Side-chain swaps in a minibinder against a sulfur carrier protein

The target was the molybdopterin synthase sulfur carrier subunit from Acidobacteriota.

Target sequence: MRVRVLCFGMLRDVLGAEFKLDLPSGSSVARVIERCEERAPQLSTMWPRIAVAVNQAYVSRETGLVDGDEVALLPPVSGGAVSIV

Starting minibinder: MKGKIKPIWDEETGEIEKVILEIDGKKITIPREALKIEKTSSNEDFQAEIMFNGKRVLLEIYFNDGRAWLAMFELLEDDEKTLFAGPMEELQ

Computed backbone of the complex, before any changes:
């Protein structure tokens, strides 16, 4: 199956604003996160903290995907770093 | 639930003046001095830390192709918990 990934914030600069992933049928949001982490391992502290929306609805990482789904990745502050002066 | 947003821009500078949000029926006004601006090569995103329903909350506001998206995180001592993520509607 194939899904569209939308990236925001720092992810957009590292991975691009939008791309497609080919995934095994029955894959979940967690699989999308794994594939993105493989492409940008330098953001390792951020990946566990990303908020996800599928088809514009907030979802958990256990949410199953189907062909043609839109997966939006909305990161927190870079690596969870607190505000620095 | 759905959120609504109204950014207010300074007409002369083009910079953000404040952001008005409506989340879960509650209006929140974030003045410019409470906004952290994160510029990318193609976009300007905004961040704010607020108190919402007695909790410390981090807001990440993203603009993409004229649509605003919000991620809302409850800040914990050494972690955070996602409360909401999705596109925002226009606030009147």
């Amino acid at each position: 199956m194939r899904v569209r990934v939308l990236c925001f914030g720092m992810l957009r600069d590292v991975l691009g604003a939008e791309f497609k992933l080919d995934l095994p049928s029955g894959s979940s949001v967690a699989r999308v996160i794994e594939r993105c982490e493989e492409r940008a391992p330098q953001l390792s502290t951020m990946w566990p903290r990303i908020a996800v929306a599928v088809n514009q609805a907030y979802v958990s990482r256990e949410t199953g995907l189907v062909d043609g789904d839109e997966v939006a990745l909305l990161p927190p502050v870079s690596g969870g770093a607190v505000s620095i002066v | 639930m759905k959120g609504k947003i109204k950014p207010i821009w300074d007409e002369e500078t083009g910079e953000i003046e404040k952001v008005i949000l409506e989340i879960d029926g509650k209006k929140i006004t974030i003045p410019r001095e409470a906004l952290k601006i994160e510029k990318t090569s193609s976009n300007e995103d905004f961040q704010a830390e607020i108190m919402f329903n007695g909790k410390r909350v981090l807001l990440e506001i993203y603009f993409n192709d004229g649509r605003a998206w919000l991620a809302m995180f409850e800040l914990l001592e050494d972690d955070e918990k996602t409360l909401f993520a999705g596109p925002m509607e226009e606030l009147q």

All structures and outcomes here came from computation, not from experiment.

The first trial swapped binder Gly3 to Ala, and predicted binding was on par with the start. This position in strand 1 made no lasting target contact with either residue. The starting sequence remained the working design.

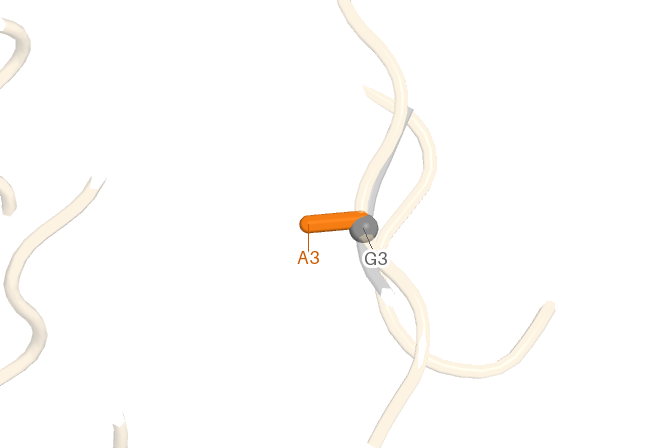
Gly3 to Ala, with no target residue near enough to draw; close-ups show old side chains in gray, new ones in orange and target residues in blue. These views use one predicted model apiece and draw its polar contacts as dashes; some don't hold up in repeat predictions, and the text doesn't count them.

With Thr82 to Ala in place, predicted binding was stronger. This strand 8 residue kept its contact with target Ala51 and its backbone hydrogen bond to target Tyr58, while packing against that tyrosine passed to binder Phe84. Binder Asp78 and Asp79 also engaged target Arg49, so the smaller side chain may have let this edge settle closer. The swap was kept.

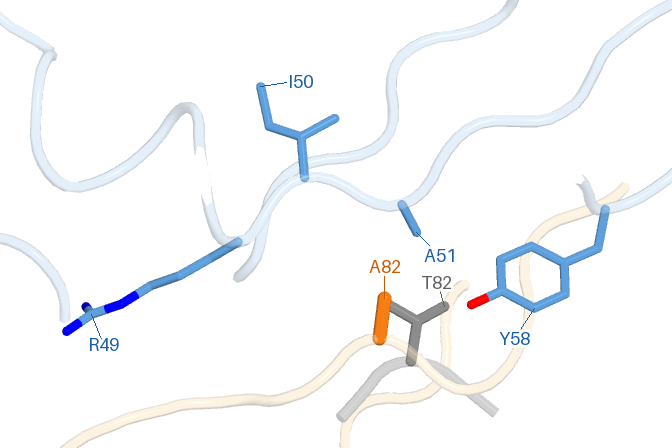
Thr82 to Ala, with target Arg49, Ile50, Ala51 and Tyr58.

Together, Glu38 to Tyr and Ala85 to Lys were predicted to hinder binding severely, and the binder could not be placed reliably. Glu38, in strand 4, had made no steady contact, but Ala85, in strand 8, had rested against target Ala51 and Leu74. A long, charged lysine probably suited that nonpolar patch poorly, though the swaps were not separated.

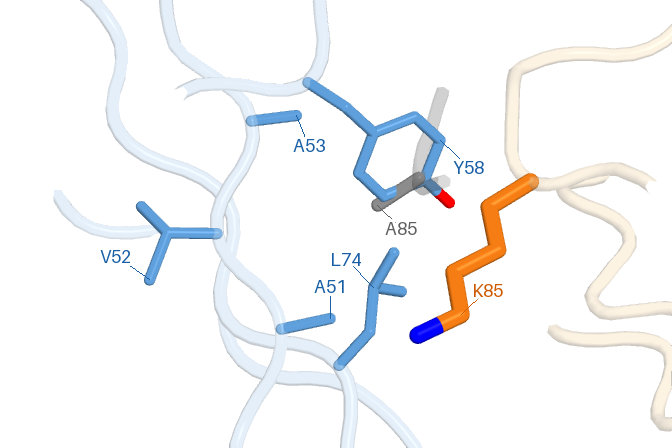
Ala85 to Lys, with target Ala51, Val52, Ala53, Tyr58 and Leu74.

Following Asn64 to Lys, the binder was expected to bind more tightly. The asparagine, in strand 6, had touched target Phe8 and hydrogen-bonded to target Arg12. Lysine instead lay along target Leu6 and Phe8 and formed a salt bridge with target Glu18, apparently using both its hydrocarbon stem and its charged tip. It joined the working design.

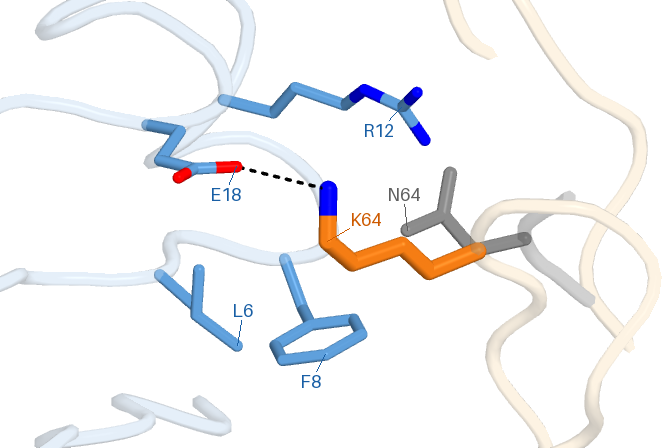
Asn64 to Lys, with target Leu6, Phe8, Arg12 and Glu18.

The variant with Glu38 to Gln and Tyr62 to Phe was modelled as about as good a binder as the working design, and was not adopted. Gln38 picked up target Val77. Phe62, in strand 6, still covered target Phe8, Gly9, Leu74 and Pro75, but lost Val77 and the hydrogen bond to Pro75's backbone. Either the hydroxyl mattered little here or Gln38 compensated.

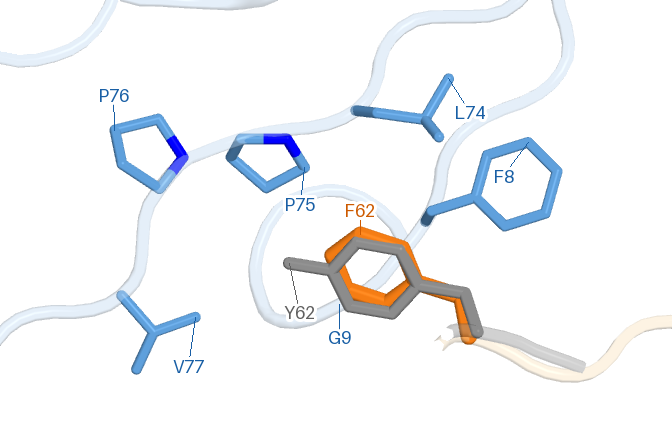
Tyr62 to Phe, with target Phe8, Gly9 and Leu74 through Val77.

Built into the working design, Phe46 to Tyr and Phe73 to Tyr greatly loosened predicted binding. Position 46, in strand 5, had no steady target contact either way. Phe73, in strand 7, had sat against target Ala51, Pro75 and Pro76, whereas Tyr73 only grazed target Leu74 and Pro75. Binder Tyr62 and Lys64 also lost some packing, suggesting a shifted interface.

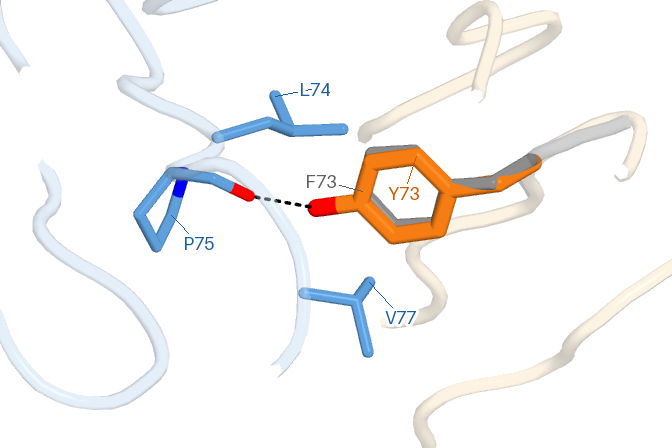
Phe73 to Tyr, with the old binder laid onto the new pose beside target Leu74, Pro75 and Val77.

The next trial paired Tyr62 to Phe with Phe73 to Tyr, and predicted binding was far looser. Tyr73 hydrogen-bonded to the target backbone at Leu74 and Pro75, while position 62 lost its own bond to Pro75 and its contact with target Val77. Moving the hydroxyl between rings was apparently no even trade.

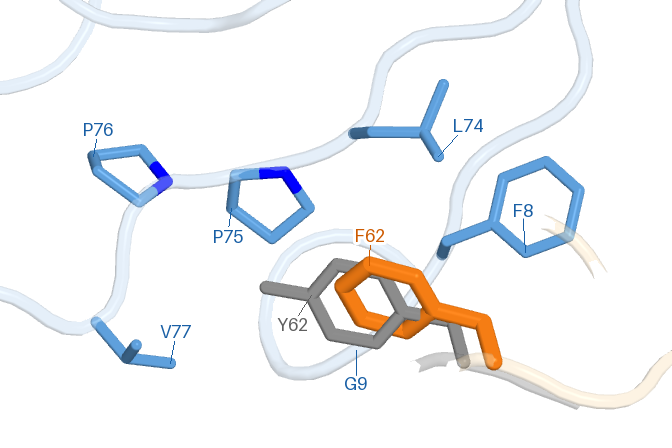
Tyr62 to Phe, with target Phe8, Gly9 and Leu74 through Val77.

With only Phe73 to Tyr in place, computed binding was weaker than for the working design. The ring kept its partners and added hydrogen bonds to the backbone of target Ala51 and Leu74. These contacts did not explain the decline.

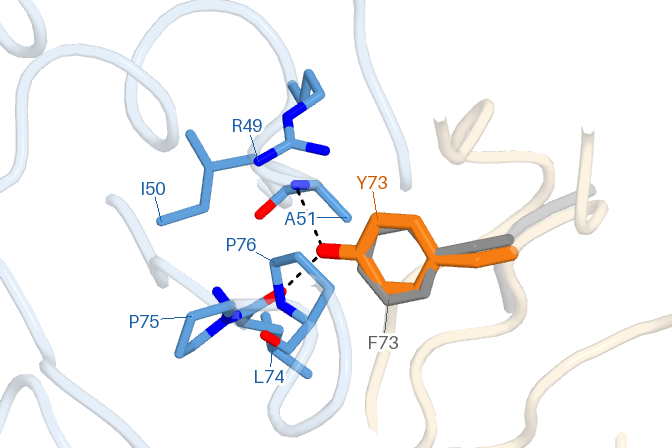
Phe73 to Tyr, with target Arg49 through Ala51 and Leu74 through Pro76.

Glu60 to Gln with Ala82 to Leu was predicted to hinder binding greatly. Gln60, in strand 6, preserved the glutamate's contacts with target Pro76 and Val77. Leu82 touched target Tyr58 but lost the backbone hydrogen bond to it, and binder Phe73 came away from target Pro75 and Pro76. Bulk at 82 was the likelier cause, given the earlier gain from alanine, but it was not isolated.

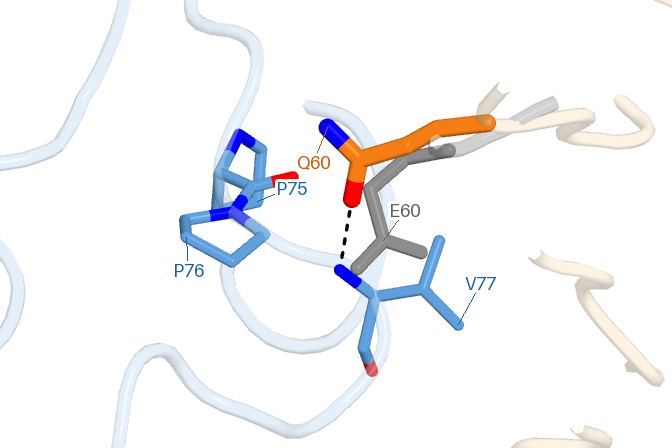
Glu60 to Gln, with target Pro75, Pro76 and Val77.

Following Tyr62 to Asn, the binder was expected to bind far less tightly, and no dependable complex emerged. The tyrosine had bridged target Phe8 and Gly9 to target Leu74, Pro75 and Val77, a largely nonpolar surface that a short amide probably could not cover.

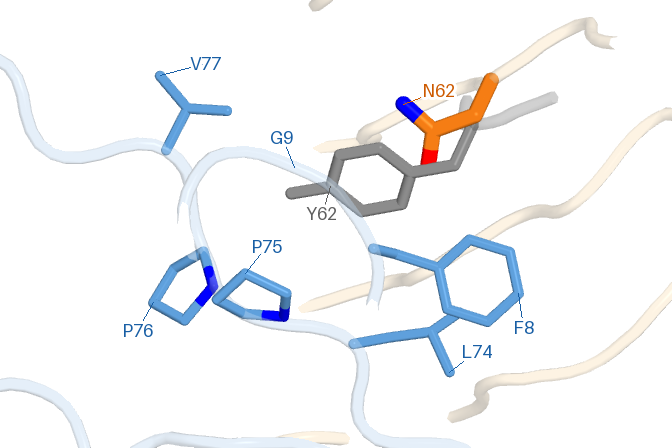
Tyr62 to Asn, laid onto the earlier pose beside target Phe8, Gly9 and Leu74 through Val77.

The Tyr62 to Ser variant was modelled as a far worse binder, with its position on the target uncertain. Serine offered a hydroxyl, but presumably lacked the reach and broad face of the ring.

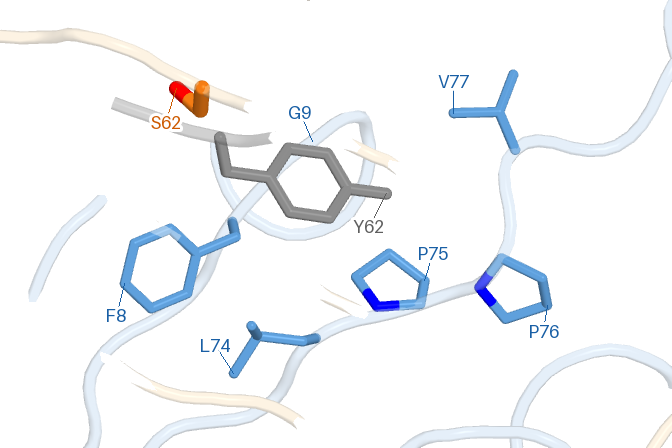
Tyr62 to Ser, laid onto the earlier pose beside target Phe8, Gly9 and Leu74 through Val77.

Introduced into the working design, Tyr62 to His loosened predicted binding. Histidine held on to target Phe8 alone. The loss was milder than with asparagine or serine, suggesting that a smaller, more polar ring could do part of the job.

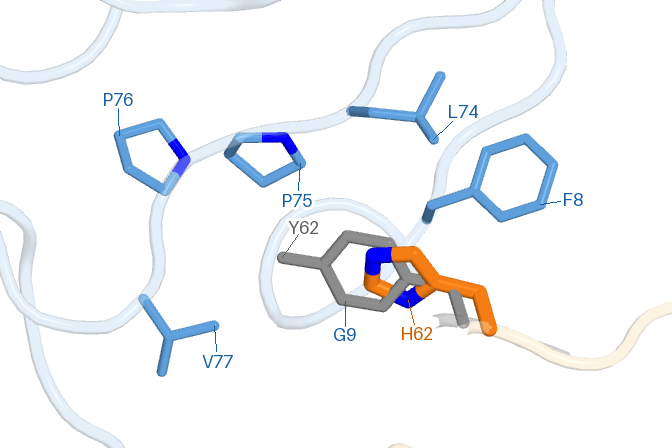
Tyr62 to His, with target Phe8, Gly9 and Leu74 through Val77.

The next trial combined Glu60 to Pro with Phe73 to Tyr, and predicted binding was tighter. Pro60 stayed against target Pro76 but let go of target Val77, whose backbone now hydrogen-bonded to binder Gln47. Tyr73 bonded to the backbone of target Ala51 and Leu74. Binder Lys36 reached target Ser78, while binder Glu80 lost its salt bridge to target Arg49. Since Tyr73 alone had hurt, proline made the difference in that background, perhaps by letting the target's nearby loop resettle. Both swaps were kept.

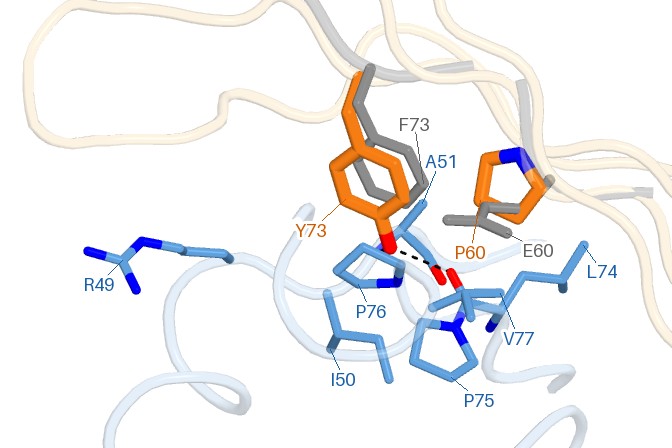
Glu60 to Pro and Phe73 to Tyr, with target Arg49 through Ala51 and Leu74 through Val77.

With Thr40 to Lys and Gln47 to Leu in place, computed binding was weaker. Lys40, in a loop, leaned on target Asp13, which threonine had only brushed. Leu47, in strand 5, touched target Val77 and Val82 but could not keep glutamine's hydrogen bond, and the bond from binder Lys36 to target Ser78 also vanished. Those polar losses may have outweighed the new packing.

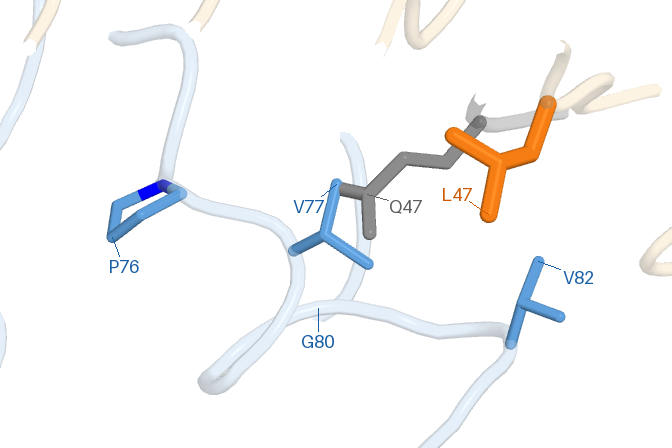
Gln47 to Leu, with target Pro76, Val77, Gly80 and Val82.

For this binder, Glu80 to Tyr was predicted to help binding. The glutamate, in strand 8, had by now only skimmed the target. Tyrosine lay against target Arg49 and Pro76, plausibly because a flat ring packs well with both arginine and proline. Binder Ala82 also gained packing against target Tyr58. The swap was carried forward.

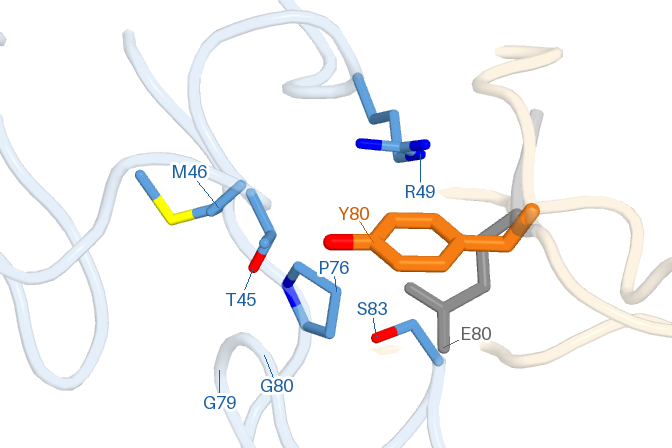
Glu80 to Tyr, with target residues including Thr45, Met46, Arg49 and Pro76.

Following Ala85 to Val, the binder was expected to bind less tightly. Alanine had nestled against target Ala51, Val52 and Leu74, and valine added target Ala53 and Tyr58. Touching more did not help, perhaps because the branched side chain crowded a snug site.

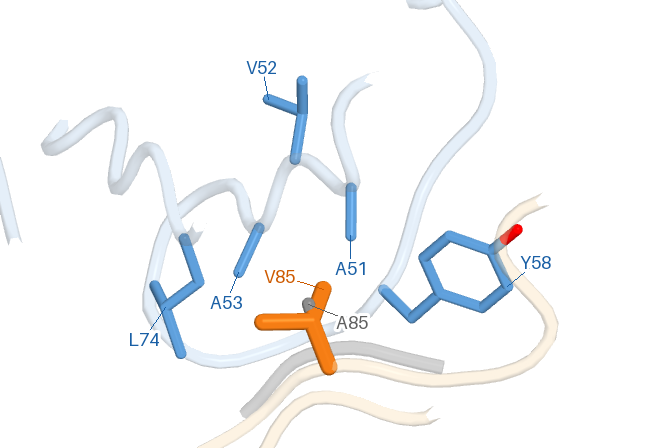
Ala85 to Val, with target Ala51, Val52, Ala53, Tyr58 and Leu74.

The Ala85 to Leu variant was modelled as a far worse binder than the working design. Leucine lost all of alanine's partners and met only target Tyr58, consistent with a site that had room for little beyond a methyl group.

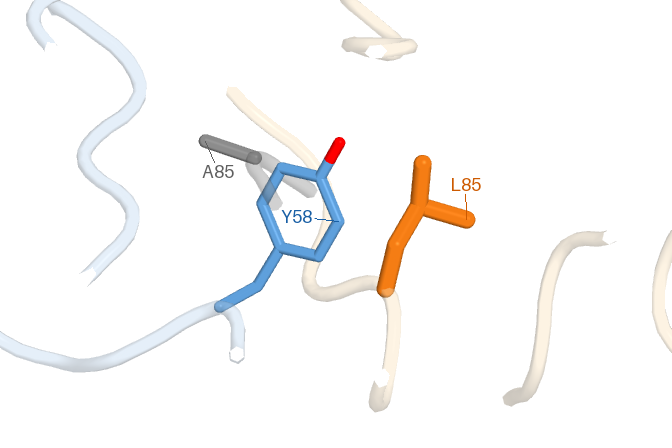
Ala85 to Leu, with the old binder laid onto the new pose beside target Tyr58.

Built into the working design, Pro60 to Arg and Tyr62 to Thr sharply loosened predicted binding, leaving no trustworthy arrangement of the complex. Losing the ring that had covered target Phe8 and Leu74 could have been enough, judging from the single swaps at 62. The effect of replacing the proline beside target Pro76 remained unknown.

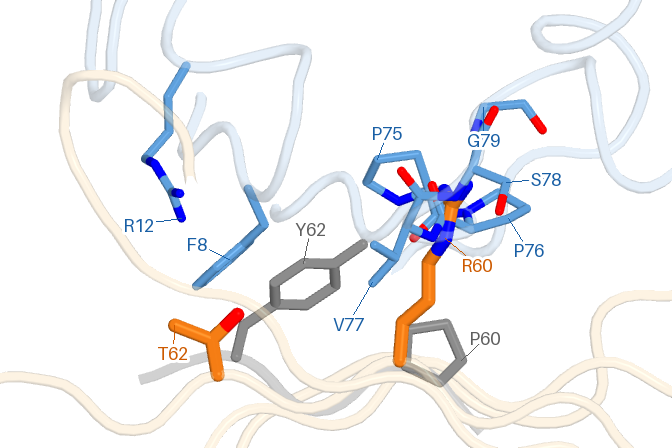
Pro60 to Arg and Tyr62 to Thr, laid onto the earlier pose beside target Phe8, Arg12 and Pro75 through Gly79.

The best design overall carried Glu60 to Pro, Asn64 to Lys, Phe73 to Tyr, Glu80 to Tyr and Thr82 to Ala. It was predicted to bind far better than the start, with a confidently modelled interface.

Final sequence: MKGKIKPIWDEETGEIEKVILEIDGKKITIPREALKIEKTSSNEDFQAEIMFNGKRVLLPIYFKDGRAWLAMYELLEDDYKALFAGPMEELQ

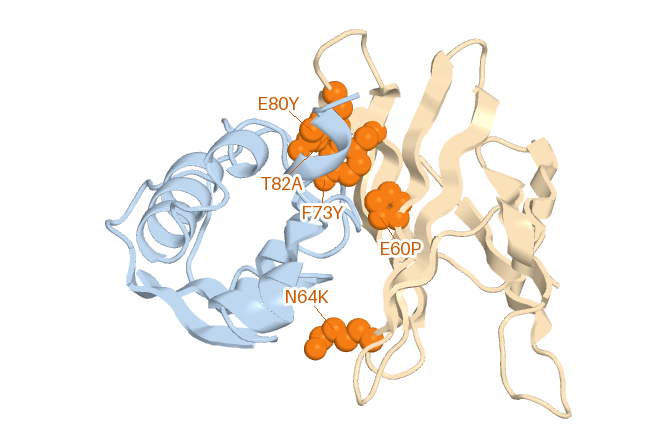
The final complex, with the target in pale blue, the binder in pale orange and side chains that differ from the start as orange spheres.

For this target, the predictions favored aromatic cover over its Phe8 and its stretch from Leu74 to Val77. Binder position 62 needed a large ring, supported by binder Trp69 and Ala71, which were never varied. Lysine suited binder position 64, within reach of target Glu18, and tyrosine suited position 80, against target Arg49 and Pro76. Binder Tyr73 was favored only alongside Pro60, and the hydrogen bond from binder Gln47 to the target backbone appeared worth keeping.

Where the binder met target Ala51 and Tyr58, the predictions favored small side chains, with alanine at both 82 and 85. They argued against adding bulk there, against smaller polar residues at 62, and against assuming that extra contacts or hydrogen bonds alone would improve a design.